Interviewer: What surface of the target does the binder cover?

Designer: The target is a ClpX-type ZB domain-containing protein from Planctomycetota, and the binder, a nanobody, covers strands and loops near its N-terminus. Both structures and outcomes are predictions from modeled complexes, not measurements.

Interviewer: We number each chain sequentially, without antibody numbering.

The target is: MAPMQRNENGQVVISCDFCGTDWDQVRPMIEGHRGSVICLDCVKQAIADESAPPSQYSCTMCIRDQLPTKLKQWEPSPRPPAANPTAIICHDCLQQASQAFHRDNDVPWSKPQ

The starting binder is: QVQLVETGGGLVQPGGSLRLSCTASGFTFSTRRMTWYRQAPGKQRELVAVITSRELSTNYTDSVRGRFTISRDNTKNMVYLQMNSLKPEDTAVYYCNVLGIPSWGQGTQVTVSS

Predicted starting complex, target first:
């Protein structure tokens, strides 16, 4: 997958793979492999909605392929048009991202109970 | 807590060069994308350069492409911006930043004047 750090009208634009919303110097985000990005809002949705997928899948954040259906995942539903059309985050990466946000003193969010 | 300290700015003639440095702490540097921004007087802060943590993939605004080079040293928690062929339009306060963490240092002033 290509990194989400593209040029638009001569400017670098960095966007969340899962919602397509641009980095605005404020919204919290976590980088994965190959320049993948998930924002805090998407992490919150993913924690609420992750589920067992119907078939093997690839995780955008860790780039592992053919992940088993027992490993829960999340993808946006409905998928925003600006989002990466194939973005899926596995449970392992979701846990890592939420731990990173939880430990970051400058991010006003705590993991759910 | 995230701390970012920018150094290396100064007054330079057009066509000159400067190398900016950023010391970063309070987060796992080697897994986080790093950026340089700049803010000219009366303008909004703009992203200038970006470098990923693992692939070291870079990108730049068109106004600096070919003149500026972002790099990083994950063993020292340092980010650099090599600025060549400086123009008066590059005059700004320069900031490094961690993608996705809204914490800012004081920046370092770069002034390019004839």
């Amino acid at each position: 997958m290509a990194p989400m750090q593209r040029n638009e009208n001569g400017q670098v634009v960095i966007s969340c793979d899962f919602c397509g919303t641009d980095w605005d110097q404020v919204r919290p985000m976590i980088e994965g492999h190959r320049g993948s990005v998930i924002c805090l809002d998407c992490v919150k949705q993913a924690i609420a909605d992750e589920s067992a997928p119907p078939s093997q899948y690839s995780c955008t954040m860790c780039i592992r392929d053919q992940l088993p259906t027992k490993l829960k995942q999340w993808e946006p539903s409905p998928r925003p048009p600006a989002a990466n059309p194939t973005a899926i985050i596995c449970h392992d990466c979701l846990q890592q991202a939420s731990q990173a946000f939880h430990r970051d003193n400058d991010v006003p969010w705590s993991k759910p109970q | 807590q995230v701390q970012l300290v920018e150094t290396g700015g100064g007054l330079v003639q057009p066509g000159g060069s400067l190398r900016l440095s950023c010391t970063a702490s309070g987060f796992t540097f080697s897994t986080r994308r790093m950026t340089w921004y700049r803010q000219a007087p009366g303008k909004q802060r703009e992203l200038v350069a970006v470098i990923t943590s693992r692939e070291l993939s870079t990108n730049y605004t068109d106004s600096v492409r070919g003149r500026f080079t972002i790099s990083r040293d994950n063993t020292k928690n340092m980010v650099y911006l090599q600025m060549n062929s400086l123009k008066p339009e590059d005059t700004a306060v320069y900031y490094c930043n961690v993608l996705g963490i809204p914490s800012w240092g004081q920046g370092t002033q770069v002034t390019v004047s004839s």

What about methionine in place of Arg33, in CDR1?

Designer: Arg33 forms a salt bridge with target Glu31, hydrogen-bonds to Gln5 and Gly35, and touches Ile14. Predicted binding is improved, so this becomes the parent sequence. Methionine keeps a backbone hydrogen bond to Glu31 and lies against Glu31 and Gly35, while binder Leu99 gains target Val37. A neutral chain may be easier to bury here.

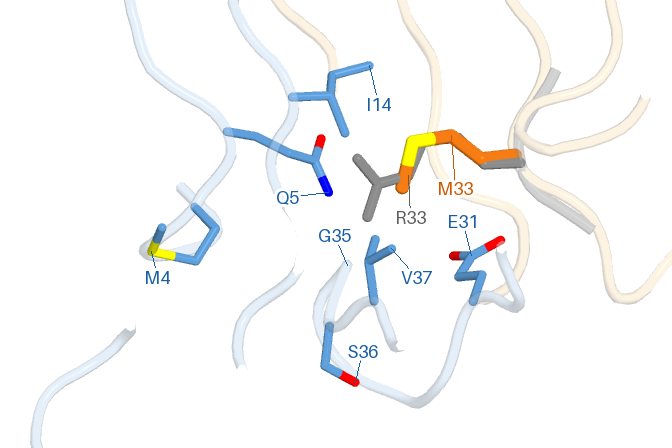
Methionine (orange) in place of Arg33 (gray), with target residues in blue, including Gln5, Ile14, Glu31 and Gly35. Here and below, any dashes link polar atoms that lie close in one sampled model; the description keeps to bonds found in a majority of the models.

Interviewer: And threonine in place of Ser53, in CDR2?

Designer: Ser53 hydrogen-bonds to target Glu31 through backbone and side chain. The variant underperforms in silico, so serine stays. Threonine keeps those bonds and adds contact with Glu31; perhaps its methyl group crowds the site.

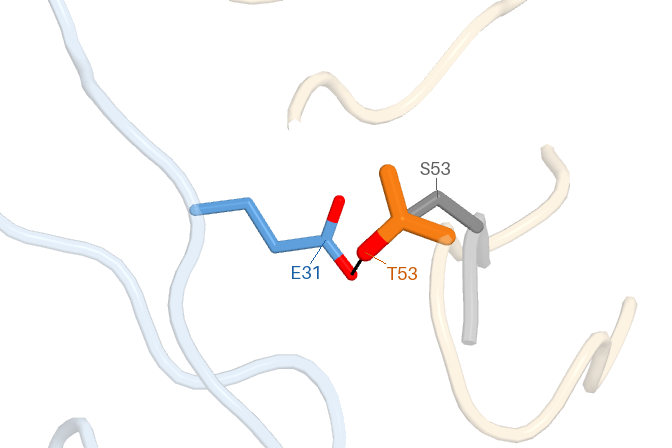
Threonine in place of Ser53, beside target Glu31.

Interviewer: Lysine in place of that same Ser53?

Designer: This is expected to be a much weaker binder and is dropped. Lysine rests against target Glu31 without serine's hydrogen bonds or a salt bridge, and binder Arg54 loses its bond to target Gly32. The chain seems too long.

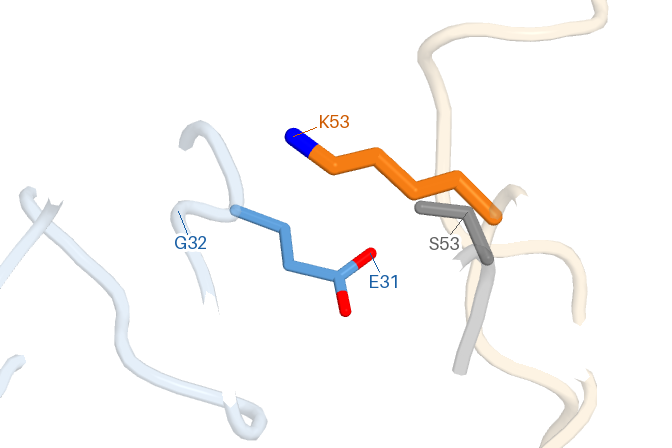
Lysine in place of Ser53, near target Glu31 and Gly32.

Interviewer: Isoleucine in place of Thr35, in CDR1?

Designer: Thr35 only grazes target Ile14. The mutation is predicted to improve binding and joins the parent sequence. Isoleucine brushes target Ile14 and Trp23, while binder Val50 and Pro102 lose contacts. That hardly explains the gain, though a nonpolar group may suit these neighbors.

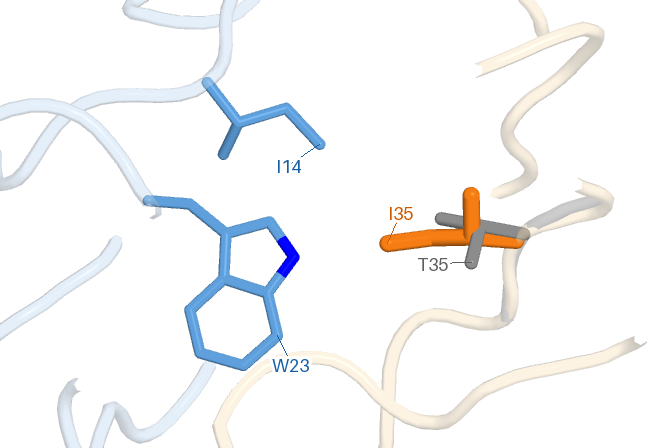
Isoleucine in place of Thr35, near target Ile14 and Trp23.

Interviewer: How does leucine in place of Asn59, in CDR2, fare?

Designer: Asn59 hydrogen-bonds to target Asn7 and touches Val12. The variant outperforms the parent sequence in silico and replaces it. Leucine nestles against target Met1, Gln5, Arg6 and Val12, a broader fit that probably outweighs the lost bond. Binder Thr52 also reaches target Met1, and binder Arg32 gains a salt bridge to target Asp104.

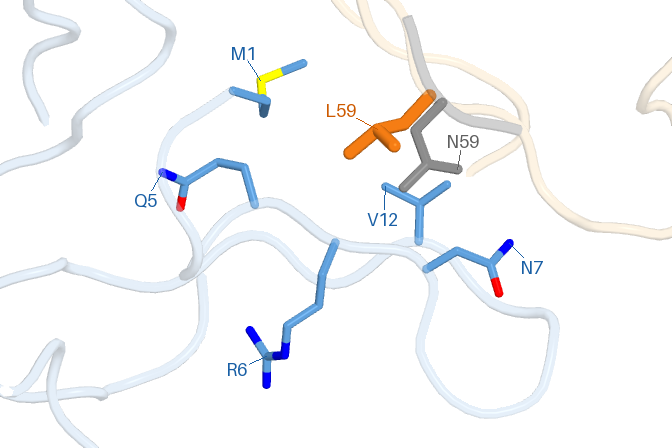
Leucine in place of Asn59, among target Met1, Gln5, Arg6, Asn7 and Val12.

Interviewer: What about threonine in place of Ser53 on this parent sequence?

Designer: Serine still bonds to target Glu31. Predicted binding is sharply reduced, and serine remains. Threonine preserves those bonds, but binder Thr61 loses its own to target Gly10 and Gln11, so the extra bulk may shift the binder.

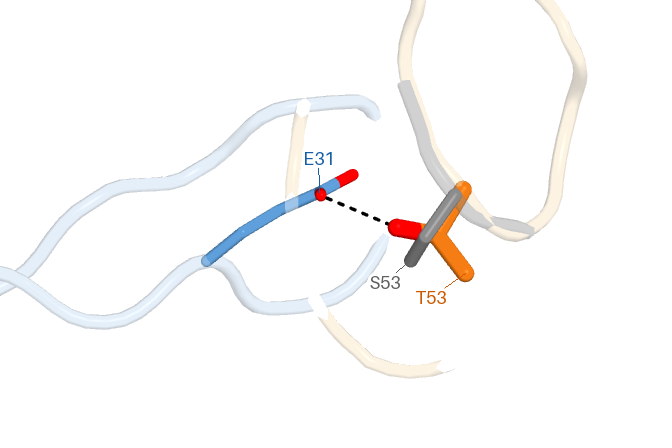
Threonine in place of Ser53, next to target Glu31.

Interviewer: Glycine in place of Glu55, in CDR2?

Designer: Glu55 lies against target His33 and Arg34 and bonds to the Arg34 backbone, though it sits near the like-charged Glu31. The variant is far less likely to bind, by the model, and is discarded. Glycine makes no steady contact, and binder Arg54 lets go of target Gly32 and His33. The loop probably loses support and becomes more flexible.

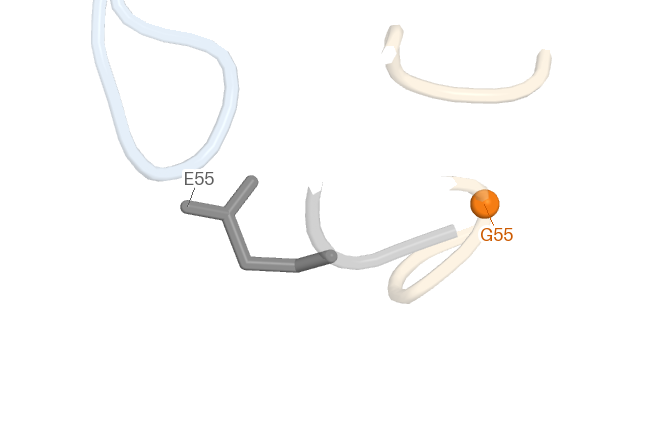
Glycine in place of Glu55, with the old binder laid onto the new pose and no target residue close enough to draw.

Interviewer: Asparagine in place of Ser53, the partner of target Glu31?

Designer: It is predicted to impair binding severely and is not kept. Asparagine still bonds to Glu31, but binder Glu55 loses target His33, and binder Thr61 loses its hydrogen bonds. Polarity apparently cannot offset the added size.

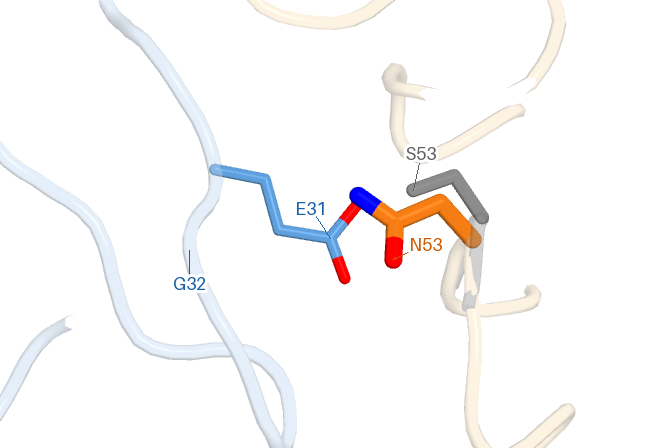
Asparagine in place of Ser53, near target Glu31 and Gly32.

Interviewer: Glycine in place of Leu59?

Designer: Leu59 covers target Met1, Gln5, Arg6 and Val12. Predicted binding is greatly reduced, so leucine stays. Glycine scarcely reaches Gln5 and Val12, and binder Tyr60 loses its backbone bond to target Asn7. The mutation probably leaves a gap.

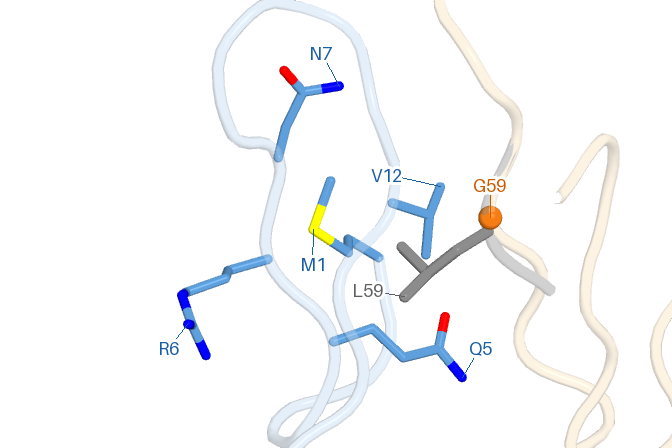
Glycine in place of Leu59, with target Met1, Gln5, Arg6 and Val12.

Interviewer: And phenylalanine in place of Leu59, on the same patch?

Designer: It underperforms badly in silico and is set aside. The ring retains only target Val12, and binder Tyr60 again loses target Asn7. Leucine's size and shape seem to matter as well as its hydrophobicity.

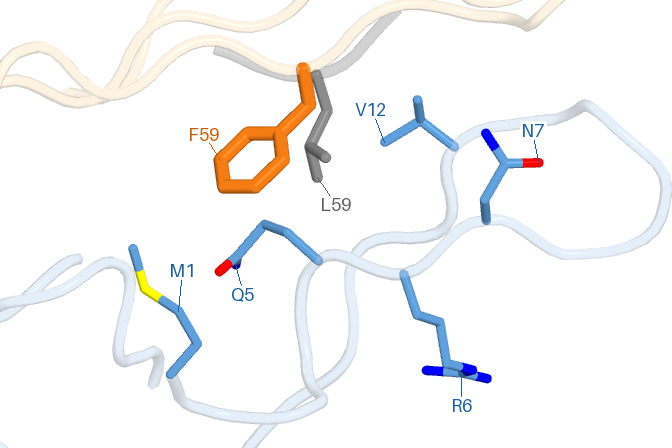
Phenylalanine in place of Leu59, with target Met1, Gln5, Arg6 and Val12.

Interviewer: Isoleucine in place of Leu99, in CDR3?

Designer: Leu99 sits against target Ile14, Trp23, Met29 and Val37. The variant is expected to be a weaker binder, so Leu99 remains. Isoleucine misses Met29 and Val37, and binder Arg32 loses its salt bridge. Branching nearer the backbone probably fills this patch less well.

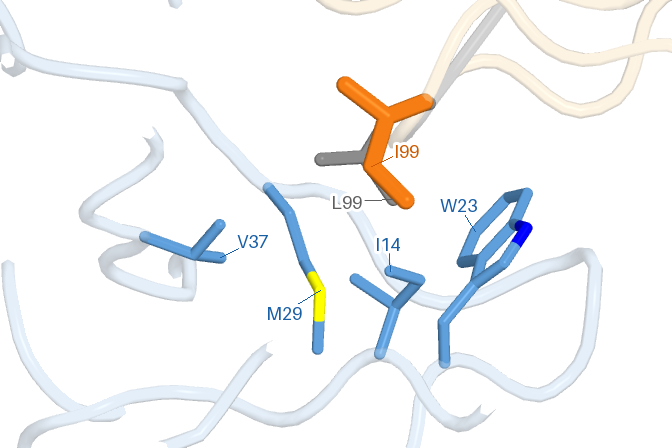
Isoleucine in place of Leu99, among target Ile14, Trp23, Met29 and Val37.

Interviewer: Phenylalanine in place of Pro102, also in CDR3?

Designer: Pro102 touches target Val26. Predicted binding is reduced, and proline stays. Phenylalanine adds target Pro28 and Asp106, but binder Arg32, Glu55 and Thr61 lose contacts. The ring may gain its local fit by displacing the rest.

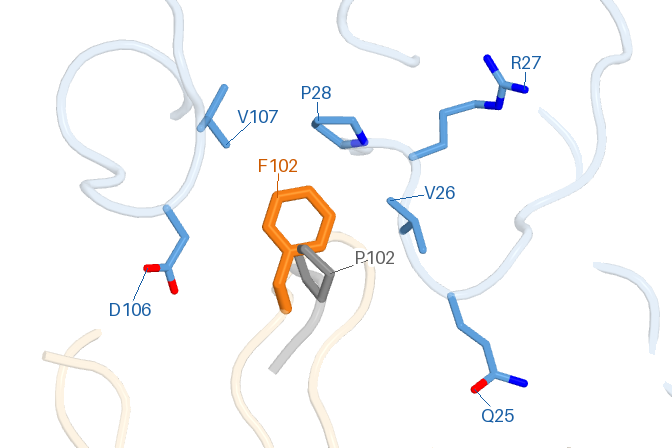
Phenylalanine in place of Pro102, near target Val26, Pro28 and Asp106.

Interviewer: Asparagine in place of Thr31, in CDR1?

Designer: Binder Thr31 only skims target Glu31. Predicted binding is essentially unchanged, and the parent sequence stands. Asparagine is equally peripheral, which may explain the tolerance, although binder Glu55 loses target His33.

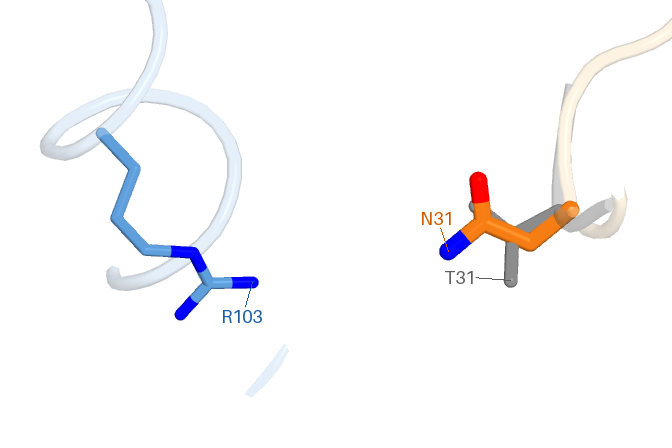
Asparagine in place of Thr31, with target Arg103.

Interviewer: Aspartate in place of Leu99?

Designer: Leucine occupies the nonpolar patch around target Ile14 and Trp23. By the model, the variant is much less likely to bind, and it is dropped. No reliable arrangement of the complex emerges, so its contacts are unknown. Burying a charge there is probably costly.

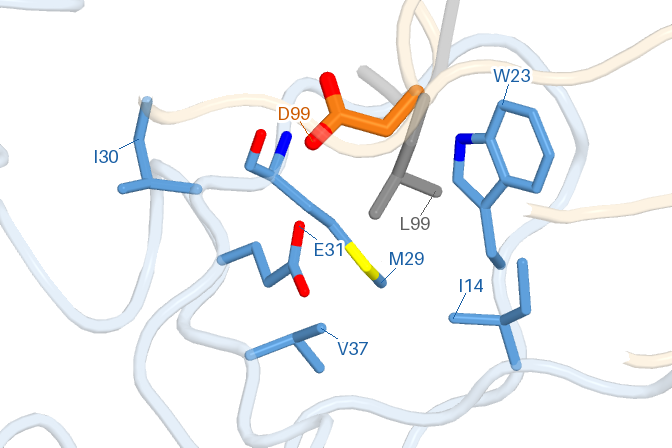
Aspartate in place of Leu99 in an uncertain pose, with target Ile14, Trp23, Met29 and Val37.

Interviewer: Methionine in place of Ser53?

Designer: Serine's hydroxyl bonds to target Glu31. The mutation is predicted to impair binding greatly and is not adopted. Methionine touches target Glu31 and Gly32 and keeps the backbone bond, but lacks the hydroxyl, and binder Thr61 loses its bonds again. Limited room would explain every substitution here.

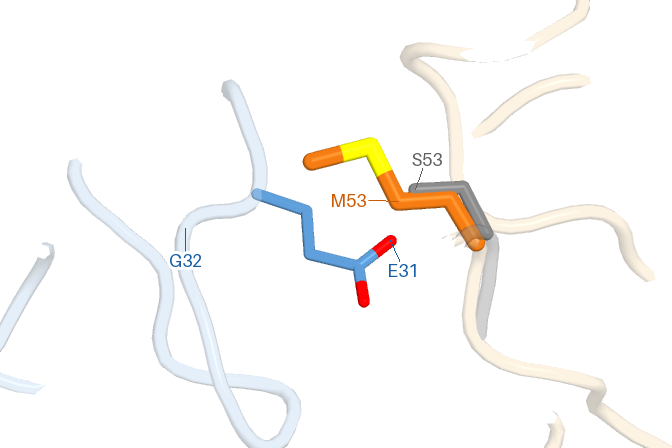
Methionine in place of Ser53, beside target Glu31 and Gly32.

Interviewer: Glutamate in place of Arg32, in CDR1?

Designer: Arg32 pairs with target Asp104 and hydrogen-bonds to the Met29 backbone. The variant is expected to be a far weaker binder, so arginine stays. Glutamate loses these interactions and only brushes target Ile30 and Glu31. Its charge is probably repelled by the acidic surroundings.

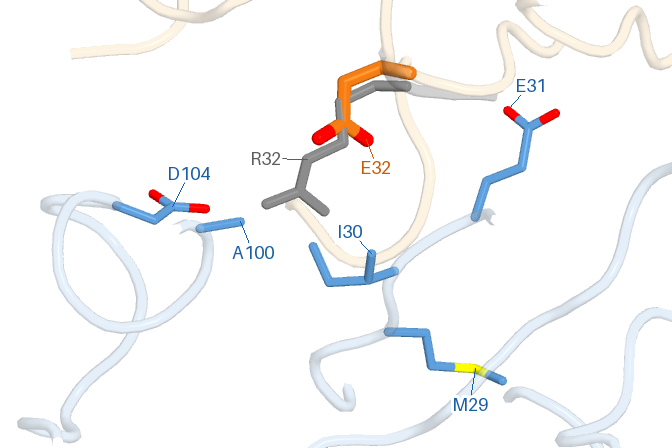
Glutamate in place of Arg32, near target Met29, Ile30, Glu31 and Asp104.

Interviewer: Which design comes out best overall?

Designer: The one carrying Met33, Ile35 and Leu59. It far outperforms the starting binder in silico, with a confidently modeled interface.

Its sequence is: QVQLVETGGGLVQPGGSLRLSCTASGFTFSTRMMIWYRQAPGKQRELVAVITSRELSTLYTDSVRGRFTISRDNTKNMVYLQMNSLKPEDTAVYYCNVLGIPSWGQGTQVTVSS

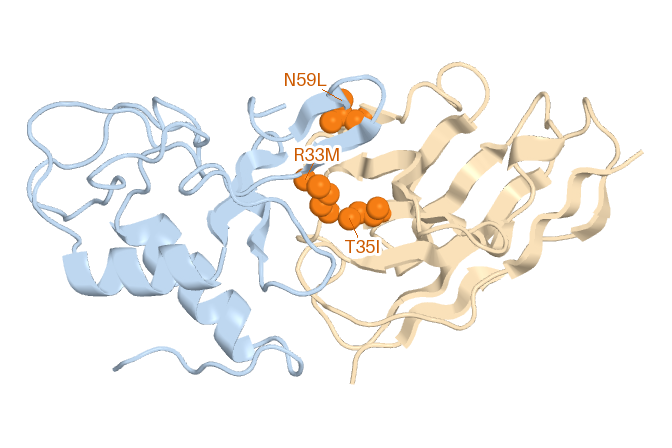
The final complex, with the target pale blue, the binder pale orange and the mutated side chains as orange spheres.

Interviewer: What does this target want from a binder?

Designer: The predictions favor well-fitted nonpolar side chains: leucine at binder position 99 against target Ile14, Trp23, Met29 and Val37, leucine at 59 against target Met1, Gln5, Arg6 and Val12, methionine at 33 and isoleucine at 35. They also favor the binder's polar anchors: Arg32 for target Asp104, a small Ser53 for target Glu31, and Glu55 along target His33 and Arg34. On the binder, they disfavor enlarging Ser53, negative charge at 32 or 99, isoleucine at 99, glycine at 55 or 59, and phenylalanine at 59 or 102.